# Refining a minibinder against a helix-turn-helix transcriptional regulator

Target sequence: MDAAVRAIALDRRRDILSLVATQELSAGAIAAHFDVTRPAISQHLSVLKDAGLVAERREGTRRLYSARPQGLAQLRAFLETFWDARLRRLQRAAEASERSTRHAIRRNRCRRPRDQDQRKT

Starting binder: DDDDDELIKLAKKLKKIFKKVSKKKGLDISEELADVTVWLLKFFAKKDPEFVKKFAKKFEKAA

All structures and binding changes here are computed predictions, not measurements.

## F18→L and E60→Q

Is the mutant with F18→L in helix 1 and E60→Q in helix 3 predicted to bind less well than the incumbent, the starting design?

Result: No, about as well, so the incumbent stays. Leucine rests against target W83 as phenylalanine does, suggesting that this contact needs no aromatic ring from the binder. Position 60 makes no lasting target contact in either form.

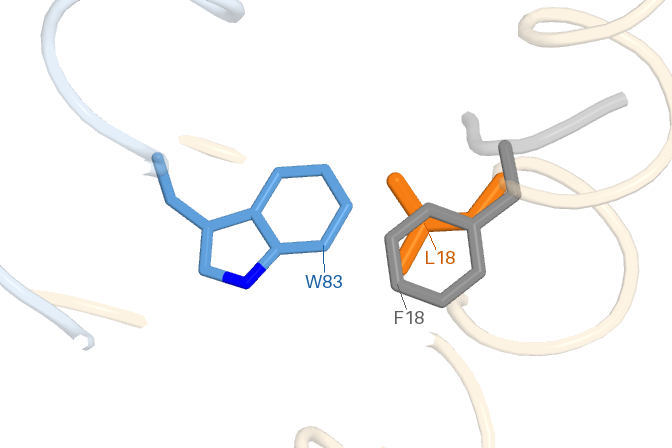
F18→L beside target W83, with the old side chain gray, the new one orange and the target blue. The close-ups each come from a single predicted structure, whose polar contacts are dashed; the discussion ignores those that don't recur across predictions.

## K20→A and E60→D

Do K20→A in helix 1 and E60→D in helix 3 bring about stronger predicted binding?

Result: No, it roughly matches the incumbent's, and neither swap is kept. Both positions lack steady target contacts before and after. Elsewhere, binder I17 gains target L90 while binder F59 loses target W83.

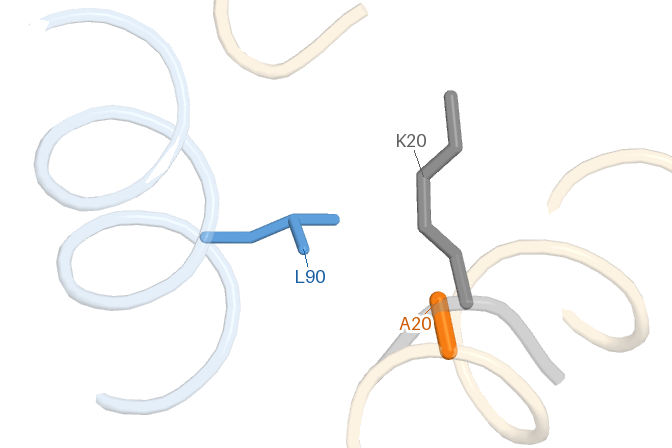
K20→A with target L90, the old binder overlaid on the new pose.

## L33→M and W39→F

Do L33→M and W39→F, both in helix 2, leave the target more firmly bound in the model?

Result: Yes, more firmly, and this mutant becomes the incumbent. The long, flexible methionine keeps leucine's contacts with target F78 and F82 and also reaches M1 and V5. Phenylalanine covers target I8, R14 and L17, as the larger tryptophan does. Methionine's reach may explain the gain, but neither swap is tested alone.

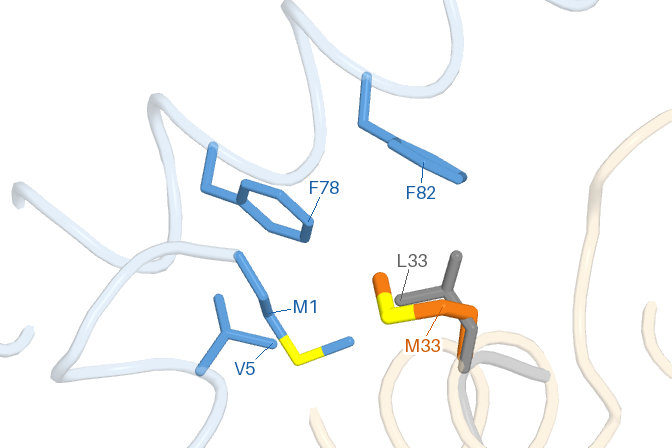
L33→M among target M1, V5, F78 and F82.

## F44→Q

Is the mutant with F44→Q in helix 2 expected to bind less well than the incumbent?

Result: No, about as well, and F44 stays. Phenylalanine lies against target L72, L75 and R76. Glutamine gives up the leucines but stays against R76 and hydrogen-bonds to it, which may offset the lost nonpolar contact.

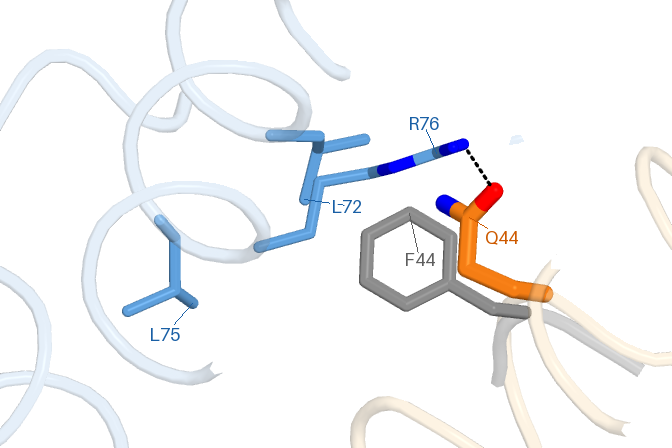
F44→Q near target L72, L75 and R76.

## F39→Y and F59→Y

Do F39→Y in helix 2 and F59→Y in helix 3 strengthen predicted binding?

Result: No, it weakens, and both are dropped. Y39 hydrogen-bonds to target S18 and the R14 backbone but loses L17. Y59 keeps target W83 and L87 and bonds to the backbone of W83 and D84, while binder A62 loses L87. A hydroxyl must shed water to enter an interface, and the new bonds may not repay that cost.

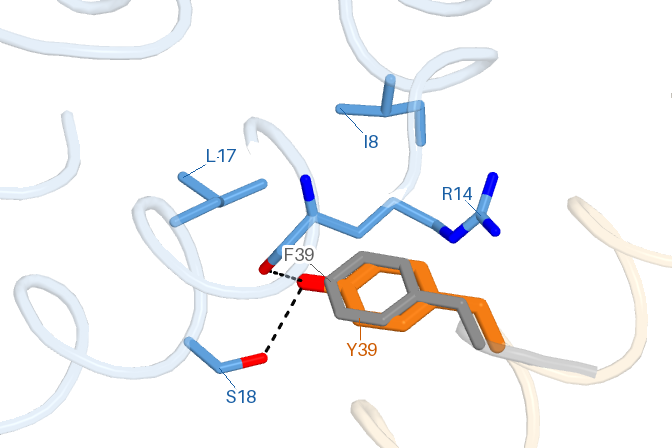
F39→Y with target I8, R14, L17 and S18.

## F18→I, I29→V and K46→R

Is the target modelled as more firmly held with F18→I in helix 1, I29→V in the following loop and K46→R in helix 2?

Result: Yes, more firmly, and all three carry forward. I18 still meets target W83, the smaller V29 retains target F82, W83 and R86, and position 46 remains without a steady partner. Binder K54 gains a salt bridge to target E80, while binder V21 loosens from L90. These contacts do not single out a responsible swap.

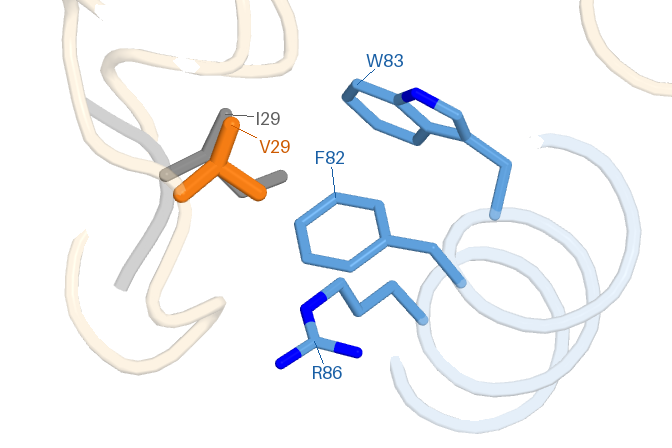
I29→V against target F82, W83 and R86.

## L27→V

Does the loop mutant L27→V bind less well than the incumbent in the prediction?

Result: No, about as well, and L27 stays. Valine keeps leucine's contact with target R86 and adds L90, while the backbone hydrogen bond moves from R86 to R89. The loop seems to accommodate either nonpolar side chain.

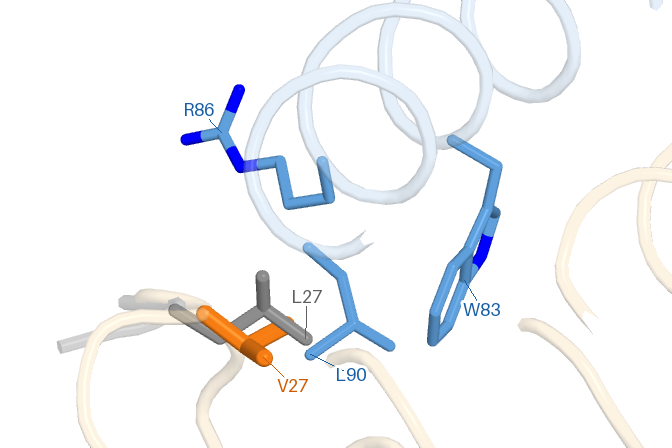
L27→V near target W83, R86 and L90.

## F55→N

Does F55→N in helix 3 give stronger computed binding than the incumbent's?

Result: No, it weakens sharply, and F55 stays. Phenylalanine lies across target L79, E80 and W83, whereas the mutant cannot be placed reliably on the target. Small, polar asparagine probably cannot cover this largely hydrophobic patch, and it is also a poor helix former.

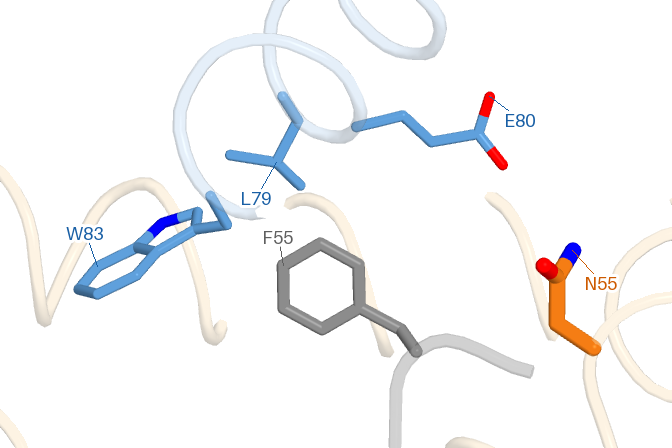
F55→N with target L79, E80 and W83, the mutant overlaid on the earlier pose.

## M33→P and K54→H

Do M33→P in helix 2 and K54→H in helix 3 give a firmer predicted hold?

Result: No, a far weaker one, and both are discarded. In the incumbent, M33 meets target F78 and F82, and K54 pairs with target E80. The mutant has no dependable bound arrangement. Proline may disrupt the helix, and mostly uncharged histidine is a poor substitute in a salt bridge, so either could contribute.

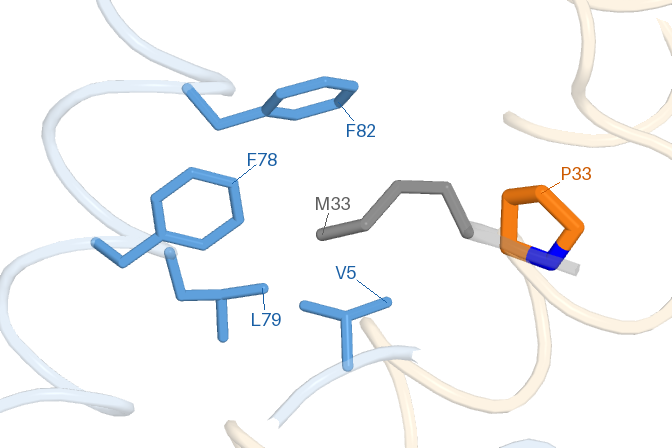
M33→P with target V5, F78, L79 and F82, the mutant overlaid on the earlier pose.

## F39→D, F44→Q and F51→T

Is the mutant with F39→D and F44→Q in helix 2 and F51→T in helix 3 predicted to bind less well?

Result: Yes, far less well, and the incumbent stands. The mutant's placement is uncertain. It lacks the rings that cover target I8, R14 and L17 (F39), L72 and R76 (F44), and R76, L79 and E80 (F51). Since F44→Q alone is tolerated in an earlier incumbent, suspicion falls on the other swaps or the combined loss of hydrophobic surface.

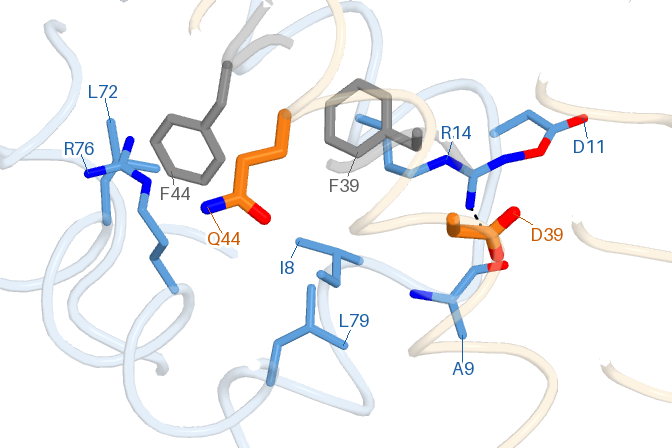
F39→D and F44→Q with target I8, A9, D11, R14, L72, R76 and L79.

## V21→L and F43→L

Do V21→L in helix 1 and F43→L in helix 2 lead to stronger modelled binding?

Result: Yes, and this mutant takes over as incumbent. Valine only grazes target W83, L87 and L90, while the longer leucine settles against W83. Position 43 retreats: phenylalanine contacts target L17, S18, A21 and L72, but leucine merely brushes the last three. Better packing on W83 is a plausible cause, though it is not isolated.

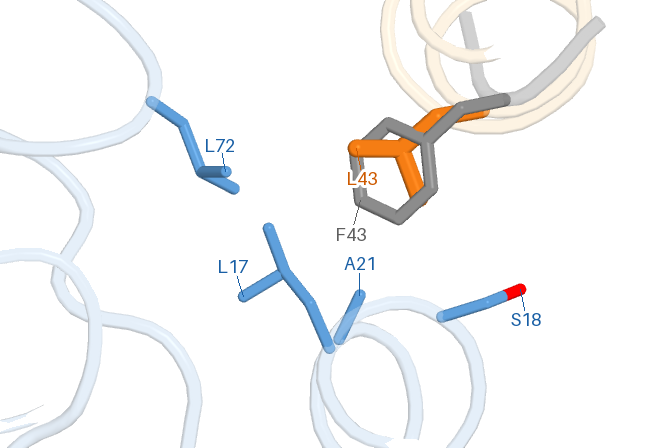
F43→L near target L17, S18, A21 and L72.

## V36→L and K47→W

Would V36→L and K47→W, both in helix 2, be expected to hold the target more firmly?

Result: No, about as firmly, and neither is kept. Position 36 touches target I8 either way. Tryptophan trades lysine's hydrogen bond to the target A21 backbone for packing against P69, L72 and R76. Binder F39 loses target L17 and binder L40 loses I8, so gains and losses may cancel.

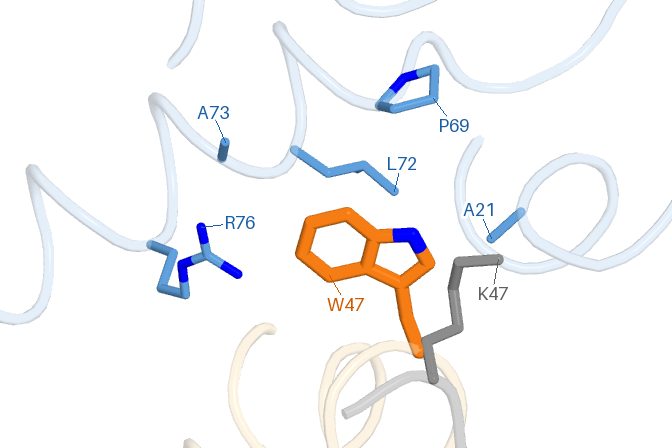
K47→W with target A21, P69, L72, A73 and R76.

## D28→N and L40→Q

Does the mutant with D28→N in the loop and L40→Q in helix 2 have weaker predicted binding?

Result: Yes, weaker, and both are dropped. N28 lacks aspartate's charge and loses the backbone hydrogen bond to target R86. Q40 keeps target L75 and L79 but loses I8, and binder T37 and F51 lose L79. A polar amide probably suits these leucines poorly, though the loop swap may share the cost.

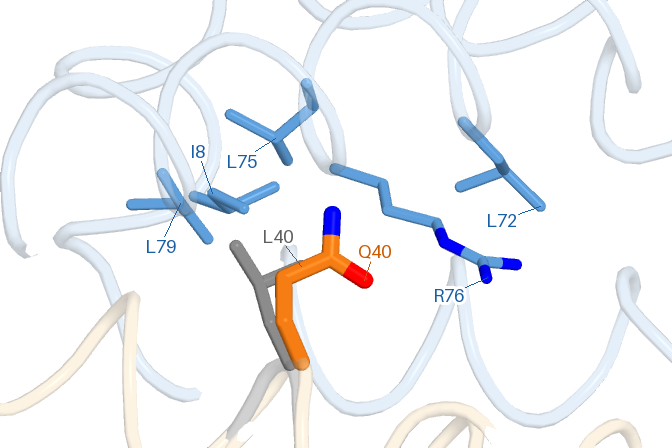
L40→Q among target I8, L72, L75, R76 and L79.

## L43→I and F44→D

Do L43→I and F44→D in helix 2 produce stronger binding in the model?

Result: No, binding weakens, and the incumbent stays. Position 43 remains marginal. D44 forms a salt bridge with target R76 but gives up phenylalanine's packing on L72 and R76, and the binder loop loses backbone bonds to target R86 and R89. Glutamine, tolerated here, still lies against R76, so aspartate may be too short, although I43 could also matter.

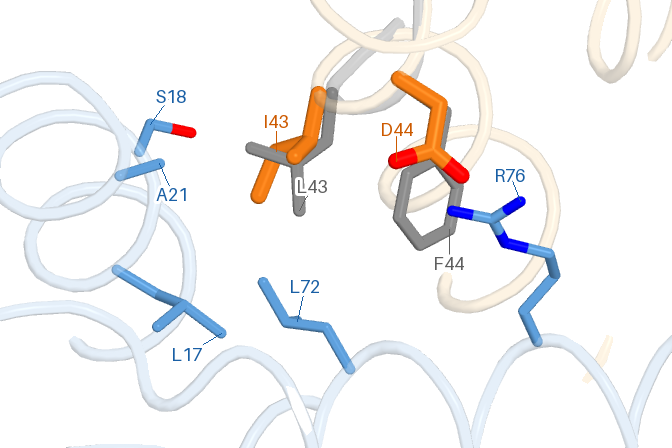
L43→I and F44→D with target L17, S18, A21, L72 and R76.

## F59→M

Does F59→M in helix 3 leave the target more firmly bound, as computed?

Result: Yes, more firmly, making this the new incumbent. Both side chains contact target W83 and L87, so the partners alone do not explain the gain. Flexible methionine may fit them more closely than a rigid ring does.

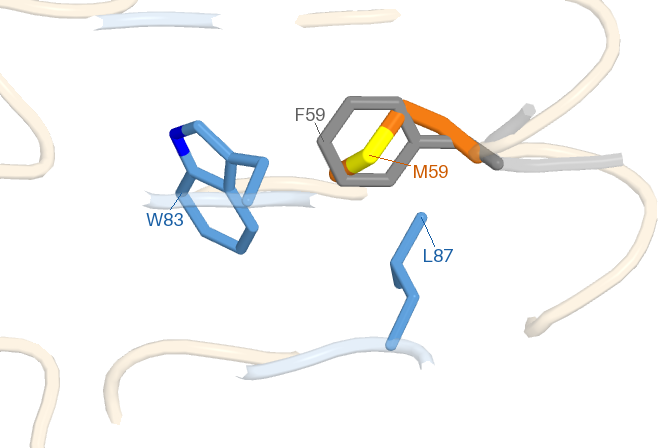
F59→M against target W83 and L87.

## V29→D and L40→M

Is the mutant with V29→D in the loop and L40→M in helix 2 expected to bind less well?

Result: Yes, far less well, and neither is retained. M40 preserves leucine's contacts with target I8, L75 and L79. D29 gains a salt bridge to target R86 but abandons F82 and W83, and binder L21 also loses W83. A charge beside these aromatic rings is the likelier cause, though the swaps are not separated.

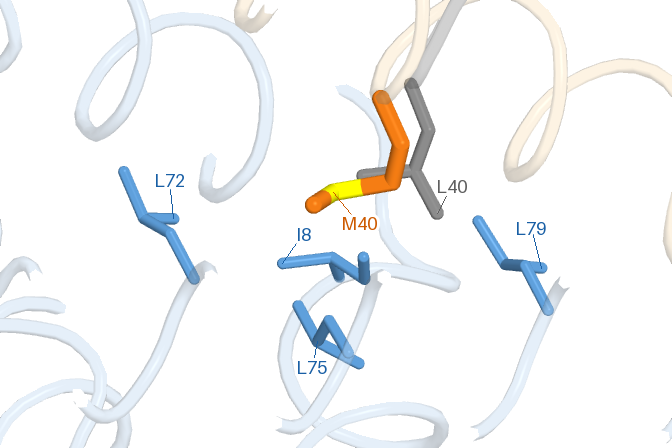
L40→M with target I8, L72, L75 and L79.

## L14→I, L27→V and V36→I

Do L14→I in helix 1, L27→V in the loop and V36→I in helix 2 strengthen computed binding?

Result: No, it stays about level, and the incumbent remains. Binder position 14 has no steady target contact either way. V27 keeps target R86 and L90 but loses the backbone bond to R89, and I36 only skims target I8, which valine contacts steadily. These conservative swaps appear to be tolerated together.

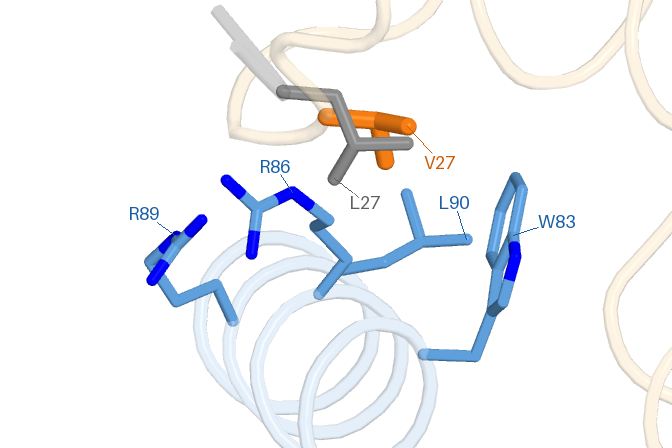
L27→V with target W83, R86, R89 and L90.

## T37→A and F51→A

Do T37→A in helix 2 and F51→A in helix 3 make for a firmer predicted grip?

Result: No, a much weaker one, and both are rejected. T37 touches target L79 and W83 and hydrogen-bonds to W83, while F51 covers target R76, L79 and E80. With alanines the binder shifts: A37 meets target F82, A51 hardly reaches R76, and binder I18 and L21 leave W83. The original pair probably helps seat the binder.

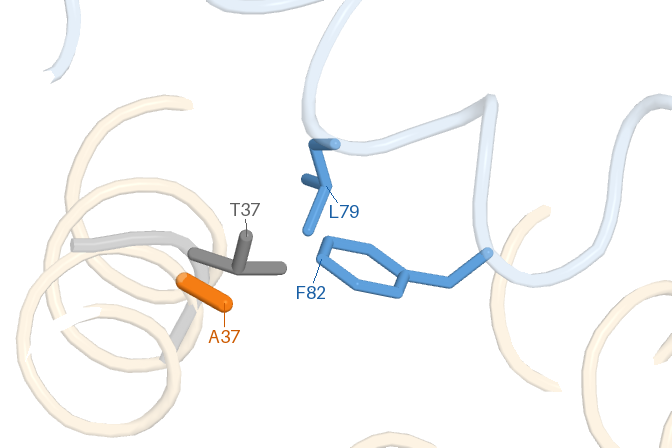
T37→A with target L79 and F82, the old binder overlaid on the new pose.

## D1→S and A11→L

Is the mutant with D1→S at the N-terminus and A11→L in helix 1 predicted to bind less well?

Result: No, it binds better in the model, and both are kept. Neither position steadily touches the target, before or after. Binder F44 gains target L75, and binder G26 loses a backbone bond to R89. The contacts leave the gain unexplained; leucine might steady the binder's own fold.

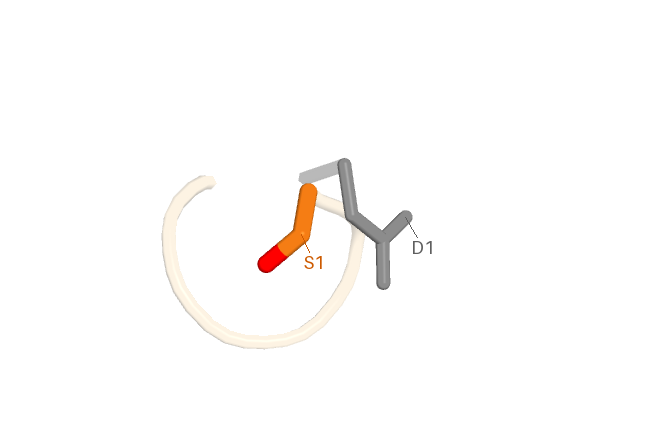
D1→S, with no target residue close enough to draw.

## What the predictions favor

The last mutant is the best overall, with a confidently modelled interface and far better predicted binding than the start. It carries D1→S, A11→L, F18→I, V21→L, I29→V, L33→M, W39→F, F43→L, K46→R and F59→M.

Final binder: SDDDDELIKLLKKLKKIIKKLSKKKGLDVSEEMADVTVFLLKLFARKDPEFVKKFAKKMEKAA

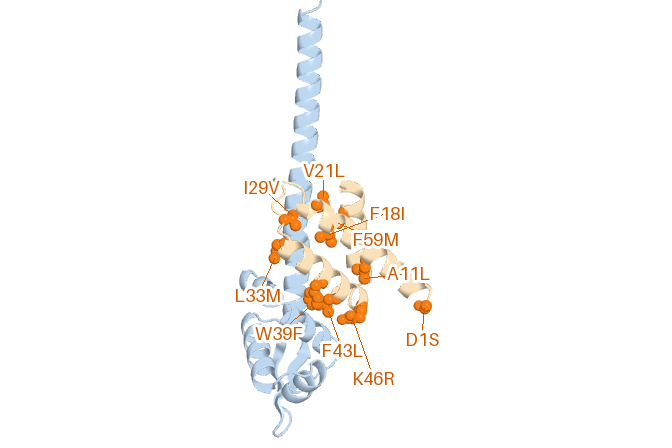
The final complex, with the target pale blue, the binder pale orange and the changed side chains as orange spheres.

The predictions favor nonpolar cover around target W83, supplied by binder I18, L21, V29, F55 and M59, with a hydrogen bond from T37. F55 and the preference for methionine at 59 have single-swap support. Binder M33 covers target V5, F78 and F82, F39 covers I8, R14 and L17, and L40 and F51 meet L79. At the edges, binder D28, D48 and K58 pair with target R86, R76 and D84.

Binder positions 27 and 36 tolerate similar aliphatic residues, and 44 accepts glutamine. The predictions disfavor asparagine at 55 and, with less certainty because the swaps come in groups, proline at 33, aspartate at 29, 39 or 44, glutamine at 40, tyrosines at 39 and 59, and small residues at 37 and 51. No mutant that trades hydrophobic packing for a new hydrogen bond or salt bridge at the swapped position improves predicted binding.